The target is the arginine repressor: MLGKEIGKDQRQKRIQDIILRESVSTQAELVKLLAKEGVQVTQATVSRDINELRLVRVPIGKGRHRYALAQYGGDSDIEEQLARLFQSFVQDVDRGENILVIRTADGHASGVALLLDRWKRDDIVGTLAGEDTIMVVARSTHDGESLMEEFNALMLG

The starting minibinder was: SIEAYIKNIGVLQGEYEKMKEIGKAKSKEEMLALLAELLGDDPQEIAESAARIERLGMKGFVQWELNQLKNMVKMNLEEIADMLAAQ

Backbone model:
Amino acid sequence: MLGKEIGKDQRQKRIQDIILRESVSTQAELVKLLAKEGVQVTQATVSRDINELRLVRVPIGKGRHRYALAQYGGDSDIEEQLARLFQSFVQDVDRGENILVIRTADGHASGVALLLDRWKRDDIVGTLAGEDTIMVVARSTHDGESLMEEFNALMLG
Amino acid sequence: SIEAYIKNIGVLQGEYEKMKEIGKAKSKEEMLALLAELLGDDPQEIAESAARIERLGMKGFVQWELNQLKNMVKMNLEEIADMLAAQ
């Protein structure tokens, strides 16, 4: 069976199906399982797929882990909840030094700010929300830079 | 094997260095052409990259990609750590 180049969406769907039906602990195992289905990819490609799909490593006892979809990592995960709100309601993020300004759909700023506060990040000093705007005060300019990257990642998700 | 993971880390580090060079591109079109050389010319991947450049800007896109590559290296290191702990 020759390796067939399939589209990125189809390859990533296959990865999702595999991890749902099998306990996959390593990228190397995933490469082998894809090869069995006629999909020839490098481990580097699988690494990118895992990262893009936001797969998580879930403990299965004795210090071992398996790959799973993020919802199997827990629906109460603050980061996942923030990603959903950012993707649904956040329109823009900008930064001045240690202050980030988040623009939201009207009426949604307070809900997003509440989750930011519940995140309990040491690098966030506090937030203030209006109807469509949140000001996030980072502890330092460096922390503001890091938070900016994380907020952008939440939007793109 | 651990050797496979070290080889994969080497590939990812090479992509990291090439992405830094791609960050010197003078235009969106030049950046996309260089990305096609690095990641392949799959139309879906090119379209996704173009959309992300539009949202983040050229510098923002490069930083985002560098962070993704760092995350991928971290994942490989974590799997190595798991293999060593299982011994």

All structures and binding outcomes below are computed predictions, with no laboratory measurement behind them.

## Mutant 1

With the substitutions A4->E, Q68->E and A81->K, the binder was predicted to bind the target more strongly, and this mutant became the running best. On helix 4, Q68 had hydrogen-bonded to target N51. E68 kept that bond, and its negative charge added a salt bridge to target R54. Position 4, on helix 1, only grazed target Q43 before and after, and position 81 made no lasting contact. The salt bridge was a plausible source of the gain, though the substitutions were not tested separately.

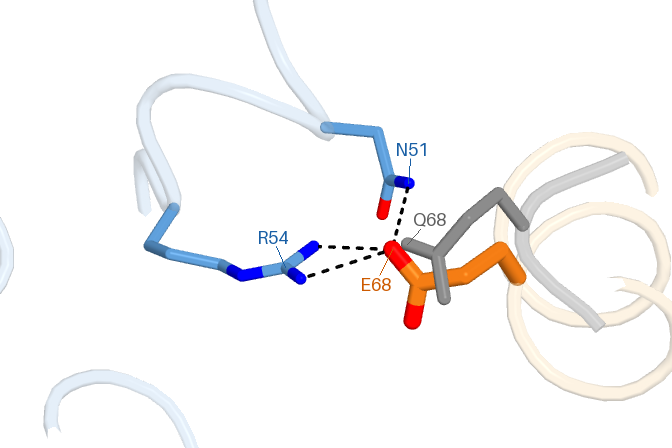
Q68->E beside target N51 and R54, with the old side chain in gray, the new one in orange and target residues in blue. These views use one predicted model apiece and draw its polar contacts as dashes; only those that persist from model to model count as bonds in the text.

## Mutant 2

For M19->A, K26->E and M58->K, the predicted effect on binding was favorable, and all three were carried forward. These positions, in helix 1, a loop and helix 4 respectively, had no steady contact with the target in either form. Elsewhere, binder N8 gained hydrogen bonds to target S47 and the A44 backbone, and binder V11 packed against A44. Any benefit was presumably indirect, perhaps through the seating of helix 1.

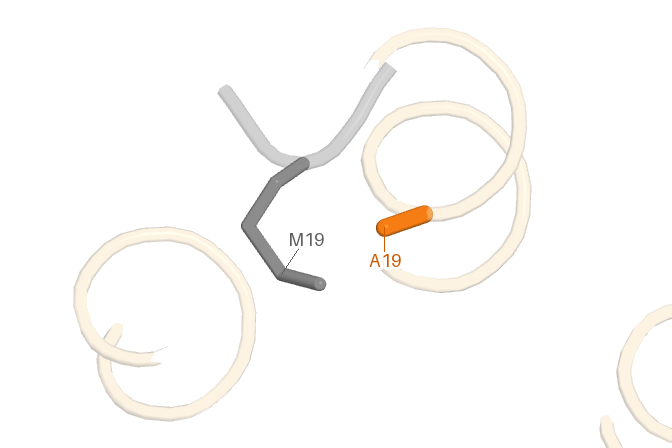
M19->A, with no target residue near enough to be drawn.

## Mutant 3

The mutant carrying Y5->M, L12->G and E79->Q behaved in the prediction as a severely compromised binder, with no reliable placement on the target. On helix 1, Y5 had hydrogen-bonded to the backbone of target Q27 and A28, while L12 lay against target A44 and S47. On helix 4, E79 had packed against target T26, Q27 and Y67, hydrogen-bonding to the last two. Methionine lacks tyrosine's hydroxyl, glycine offers no side chain for packing, and glutamine removes the charge, so any of them could have contributed.

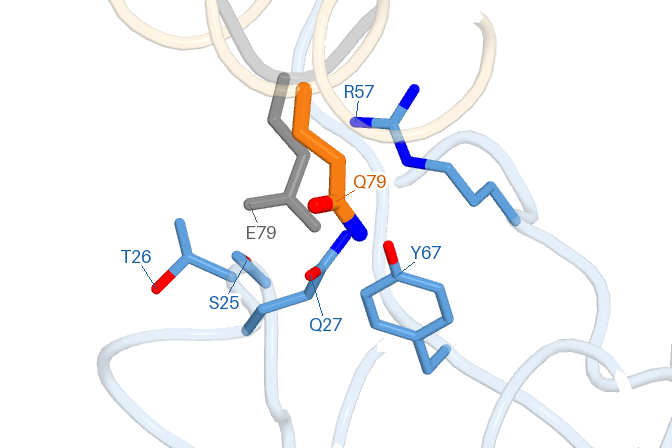
E79->Q overlaid on the earlier pose, with target S25, T26, Q27, R57 and Y67.

## Mutant 4

Following V11->A, E15->I and E48->D, the binder was expected to bind less tightly than the running best. On helix 3, the shorter D48 preserved the salt bridge to target K8. On helix 1, however, A11 barely reached target A44, where valine had packed, and the uncharged I15 could not replace the salt bridge from E15 to target R48. Binder Y5 also lost its bond to the target A28 backbone. A loosened helix 1 seemed the likeliest explanation.

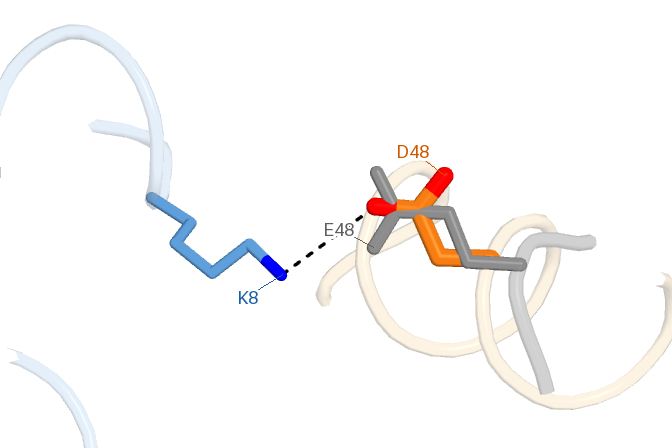
E48->D beside target K8.

## Mutant 5

The pair N8->D and E78->K was computed to be strongly unfavorable. Binder N8 had packed against target Q43 and A44 and hydrogen-bonded to S47 and the A44 backbone, whereas D8 only brushed Q43 and A44. Aspartate has nearly the shape of asparagine but lacks its hydrogen-bond donor, which may have mattered here. On helix 4, K78 reversed the charge that had paired with target R57. Binder V11 and L12 also lost their packing against target A44.

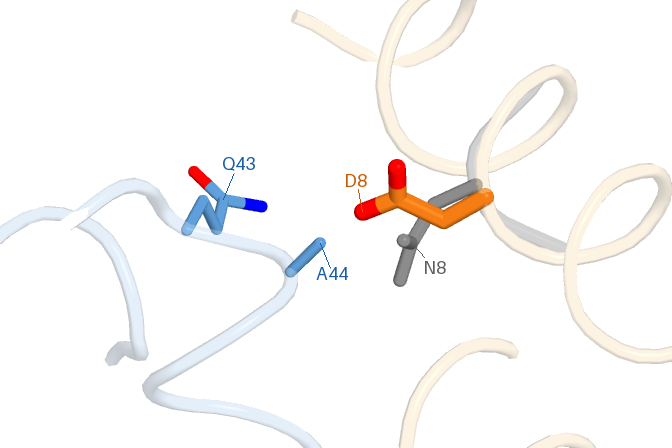
N8->D near target Q43 and A44, with the old binder overlaid on the new pose.

## Mutant 6

What N8->M, Q44->N and E79->Q produced was far weaker predicted binding, without a dependable model of the complex. Methionine could not reproduce the amide hydrogen bonds of binder N8. On helix 3, Q44 had bonded to target D9, and asparagine may have been too short to do so. E79->Q had now appeared in two heavily penalized mutants, which cast suspicion on it without isolating it.

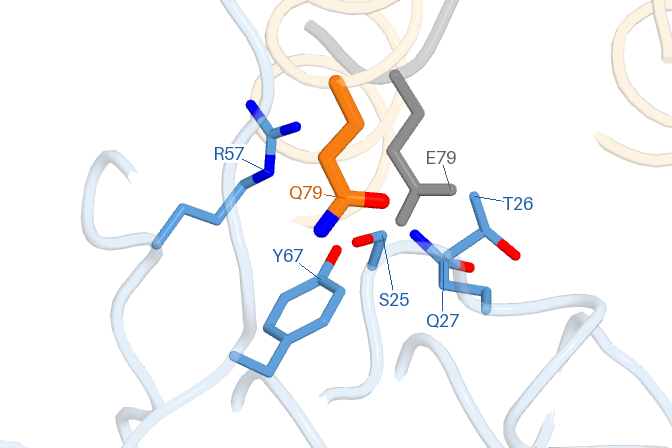
E79->Q overlaid on the earlier pose, among target S25, T26, Q27, R57 and Y67.

## Mutant 7

When edited by L12->G, E15->L and D82->S, the binder was predicted to bind much less strongly, and its position on the target became uncertain. D82, late in helix 4, had formed a salt bridge with target R57 and a hydrogen bond with H65. The substitutions thus removed the charges facing both target R57 and R48, along with the leucine that covered A44 and S47. Weakening both helices at once probably left too little to hold them in place.

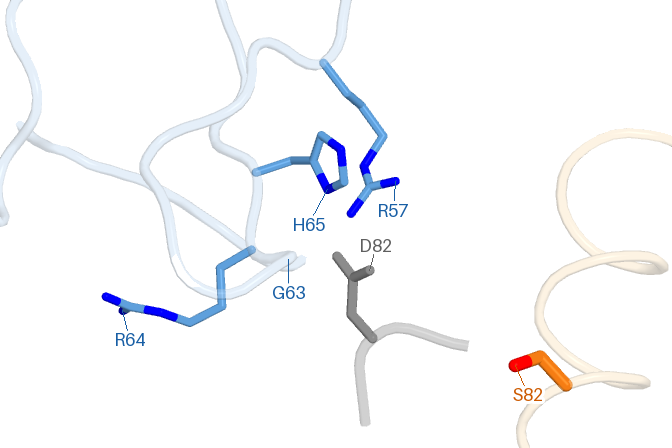
D82->S overlaid on the earlier pose, with target R57, G63, R64 and H65.

## Mutant 8

The computed effect of N8->W, D42->E and N76->T was very unfavorable for binding. W8 packed against target A44 and S47 but made none of asparagine's hydrogen bonds, and binder V11 and L12 lost their packing, as though the large ring had pushed helix 1 aside. On helix 4, T76 gave up the bond from N76 to target S47. Loop position 42 lost only a glancing contact with target K8. Binder E45 and E48 also ended up near the like-charged target E52.

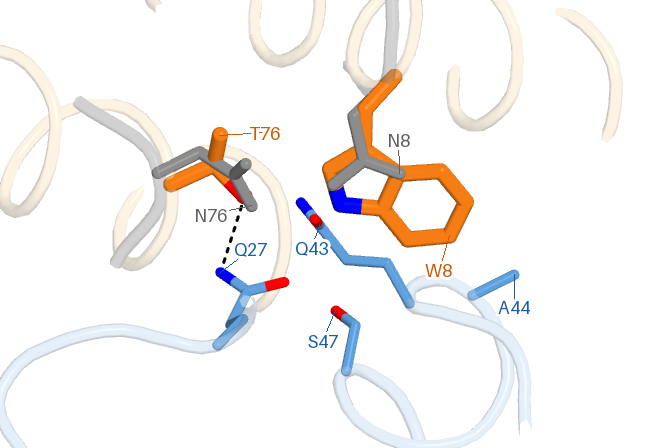
N8->W and N76->T near target Q27, Q43, A44 and S47, with the old binder overlaid on the new pose.

## Mutant 9

The mutant with E45->K, E48->K and M72->F was modelled as a much poorer binder, and no trustworthy pose emerged. Binder E45 had packed against target K8 and E48 had formed a salt bridge with it, so lysines here would be expected to repel it. On helix 4, the flexible M72 had fitted against target S47, R48 and N51, a surface that might not accommodate a rigid ring.

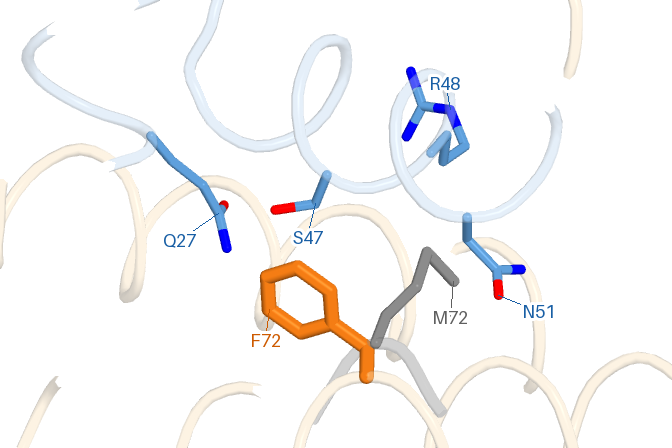
M72->F overlaid on the earlier pose, with target Q27, S47, R48 and N51.

## Mutant 10

After E48->L, M75->R and D82->K, the binder was expected to hold the target far less tightly, and it could not be placed with confidence. Leucine removed the charge that paired with target K8. Arginine put a charged group where M75, on helix 4, had packed against the hydrophobic target I50. Lysine replaced the acidic partner of target R57 with a like charge. Each change was a plausible chemical mismatch.

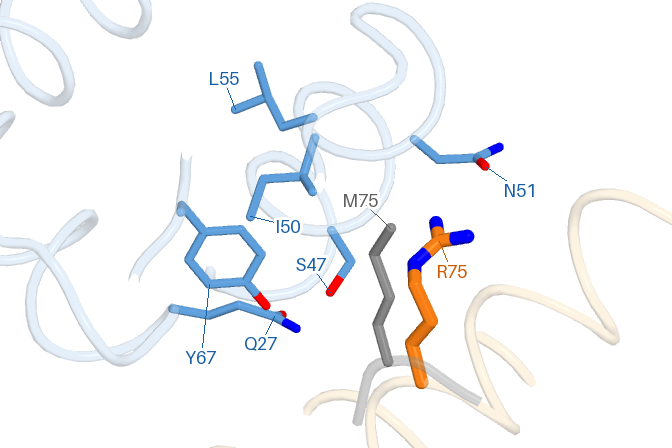
M75->R overlaid on the earlier pose, with target Q27, S47, I50, N51, L55 and Y67.

## Mutant 11

Together, L12->V, E48->L and E78->P were predicted to be highly unfavorable, leaving the binding mode unresolved. Valine has less reach than the leucine that had touched target A44 and S47. The other substitutions removed the acids paired with target K8 and R57. Proline also lacks the backbone NH needed within a helix, so it may have distorted helix 4 just before E79 and D82.

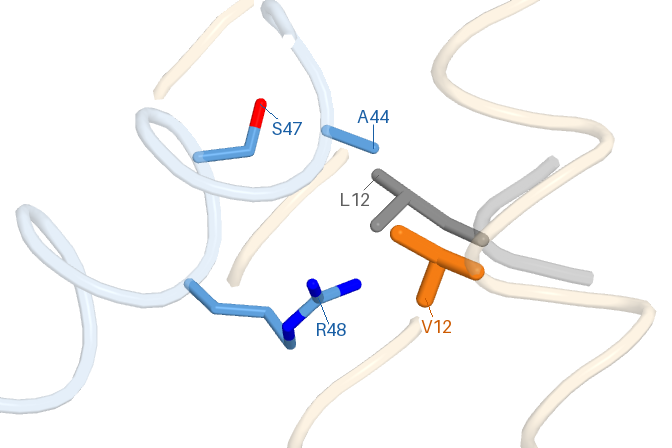
L12->V overlaid on the earlier pose, with target A44, S47 and R48.

## Mutant 12

What Y5->N and E68->Q produced was tighter predicted binding, and this mutant became the running best. The small N5 hydrogen-bonded to target Q43, replacing tyrosine's packing there and its bonds to the Q27 and A28 backbone. Q68, the original residue, kept the bond to target N51 but gave up the R54 salt bridge, which was evidently dispensable.

Binder N8 gained a bond to target Q27, and binder N71 one to target N51. Meanwhile, N8 and V11 lost packing against target A44, and E79 lost its bond to the Q27 side chain. The smaller residue at position 5 may have let the polar contacts settle better, but neither substitution was isolated.

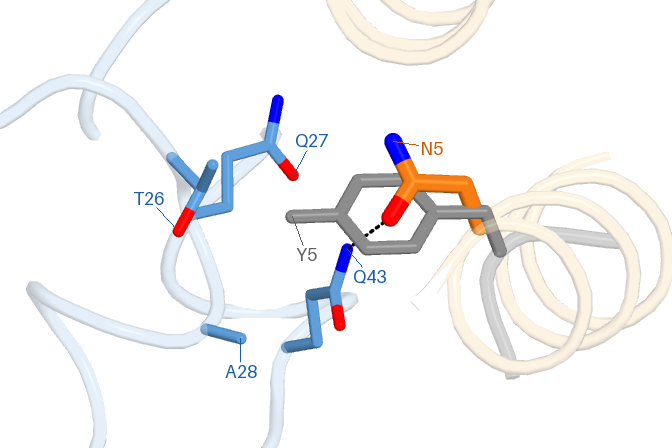
Y5->N beside target T26, Q27, A28 and Q43.

## Mutant 13

With E15->I, E45->F and Q68->D, the binder was predicted to bind much less strongly. D68 kept the bond to target N51 and formed salt bridges with R48 and R84, but I15 lost its hold on R48, and F45 packed against R48 instead of target K8. Binder N8 lost its bonds to target Q27 and A44, and binder E48 approached the acidic target D9 and E52. The new salt bridges apparently could not compensate for this rearrangement.

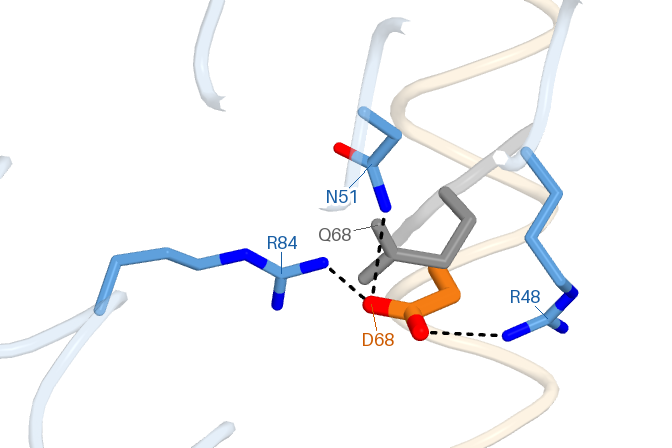
Q68->D near target R48, N51 and R84, with the old binder overlaid on the new pose.

## Mutant 14

For L12->F, N71->E and M72->Q, the predicted effect was a large loss of binding. F12 still packed against target A44 and S47. On helix 4, E71 touched target N51 without asparagine's hydrogen bond, and Q72 bonded to the target S47 backbone but lost methionine's packing against R48 and N51. Binder N5 lost its bond to target Q43, and binder E65 its salt bridge to R48. A polar contact may have been a poor trade for methionine's broad nonpolar surface.

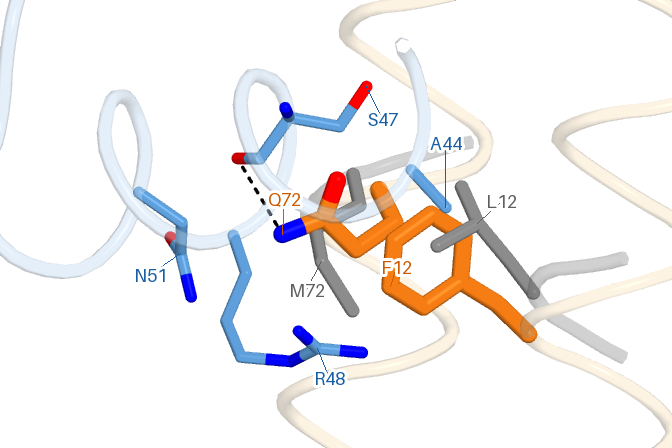
M72->Q and L12->F beside target A44, S47, R48 and N51.

## Mutant 15

The mutant bearing E65->L, E79->L and D82->E behaved in the calculation as a badly impaired binder, with no credible pose. All three positions lay on helix 4. Leucine could supply neither the salt bridge from E65 to target R48 nor the hydrogen bonds from E79 to target Y67 and the Q27 backbone. E82 preserved the charge, although its extra length may have disturbed the fit to target R57 and H65.

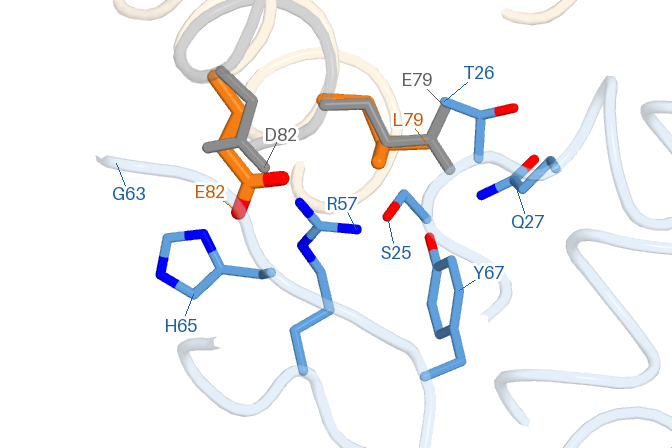
E79->L and D82->E overlaid on the earlier pose, with target S25, T26, Q27, R57, G63, H65 and Y67.

## Mutant 16

Following N5->T and N76->Q, the binder was expected to bind about as tightly as the running best, which was retained. T5 lost the bond to target Q43, while the longer Q76 bonded to target Q27 and Q43 in place of S47. Binder N8 lost its bond to target Q27, and E79 its packing there. Gains and losses seemed to cancel, suggesting that this polar patch accepted more than one arrangement.

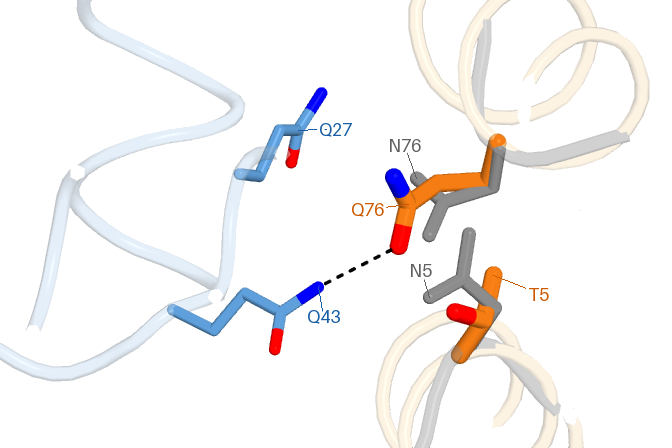
N76->Q and N5->T near target Q27 and Q43, with the old binder overlaid on the new pose.

## Mutant 17

The combination E4->D, E15->L and E65->L was computed to be very unfavorable. Position 4 remained at the fringe, just brushing target Q43. Binder E15 and E65 had held target R48 from helices 1 and 4, and neither leucine kept a steady contact. Binder N5 and L12 also lost their contacts. Leaving R48 without its acidic partners was the most likely cause.

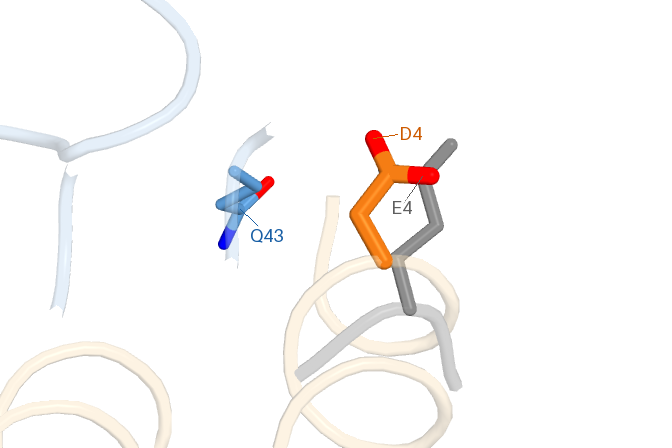
E4->D near target Q43, with the old binder overlaid on the new pose.

## What the predictions favor

The best design overall was mutant 12: SIEENIKNIGVLQGEYEKAKEIGKAESKEEMLALLAELLGDDPQEIAESAARIERLGKKGFVQWELNQLKNMVKMNLEEIKDMLAAQ

It carried A4->E, Y5->N, M19->A, K26->E, M58->K and A81->K. It was predicted to bind far better than the starting design, with a confidently modelled interface.

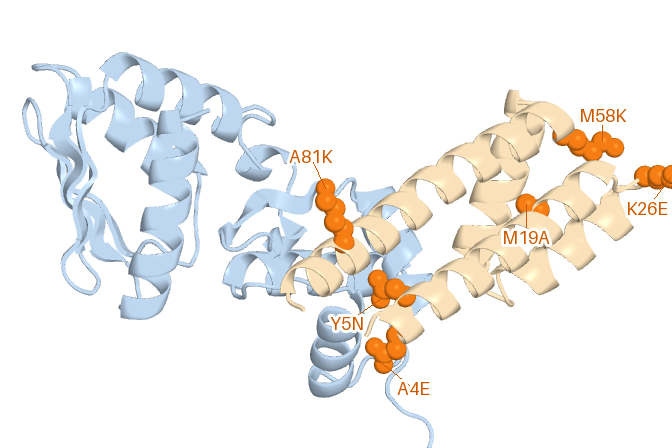
The final complex, with the target in pale blue, the binder in pale orange and side chains that differ from the start as orange spheres.

Because substitutions came in groups, preferences at single positions remain inferences. The predictions favored acidic residues facing the target's basic ones: binder E15 and E65 at R48, E48 at K8, and D82 at R57, with E78 alongside. They favored glutamate at binder position 79, against target T26, Q27 and Y67.

Between these charges, the models preferred small amides and aliphatic packing. Binder N8 bonded to target Q27, A44 and S47, and binder Q68 and N71 to target N51. Binder L12 and M72 covered the target helix from A44 to N51. Binder positions 5 and 76 accepted alternative polar residues when changed together.

The predictions argued against removing or reversing the charges facing target K8, R48 and R57, replacing binder N8 or E79, putting aromatic rings or glycine in place of binder L12, replacing M72, or introducing proline into helix 4.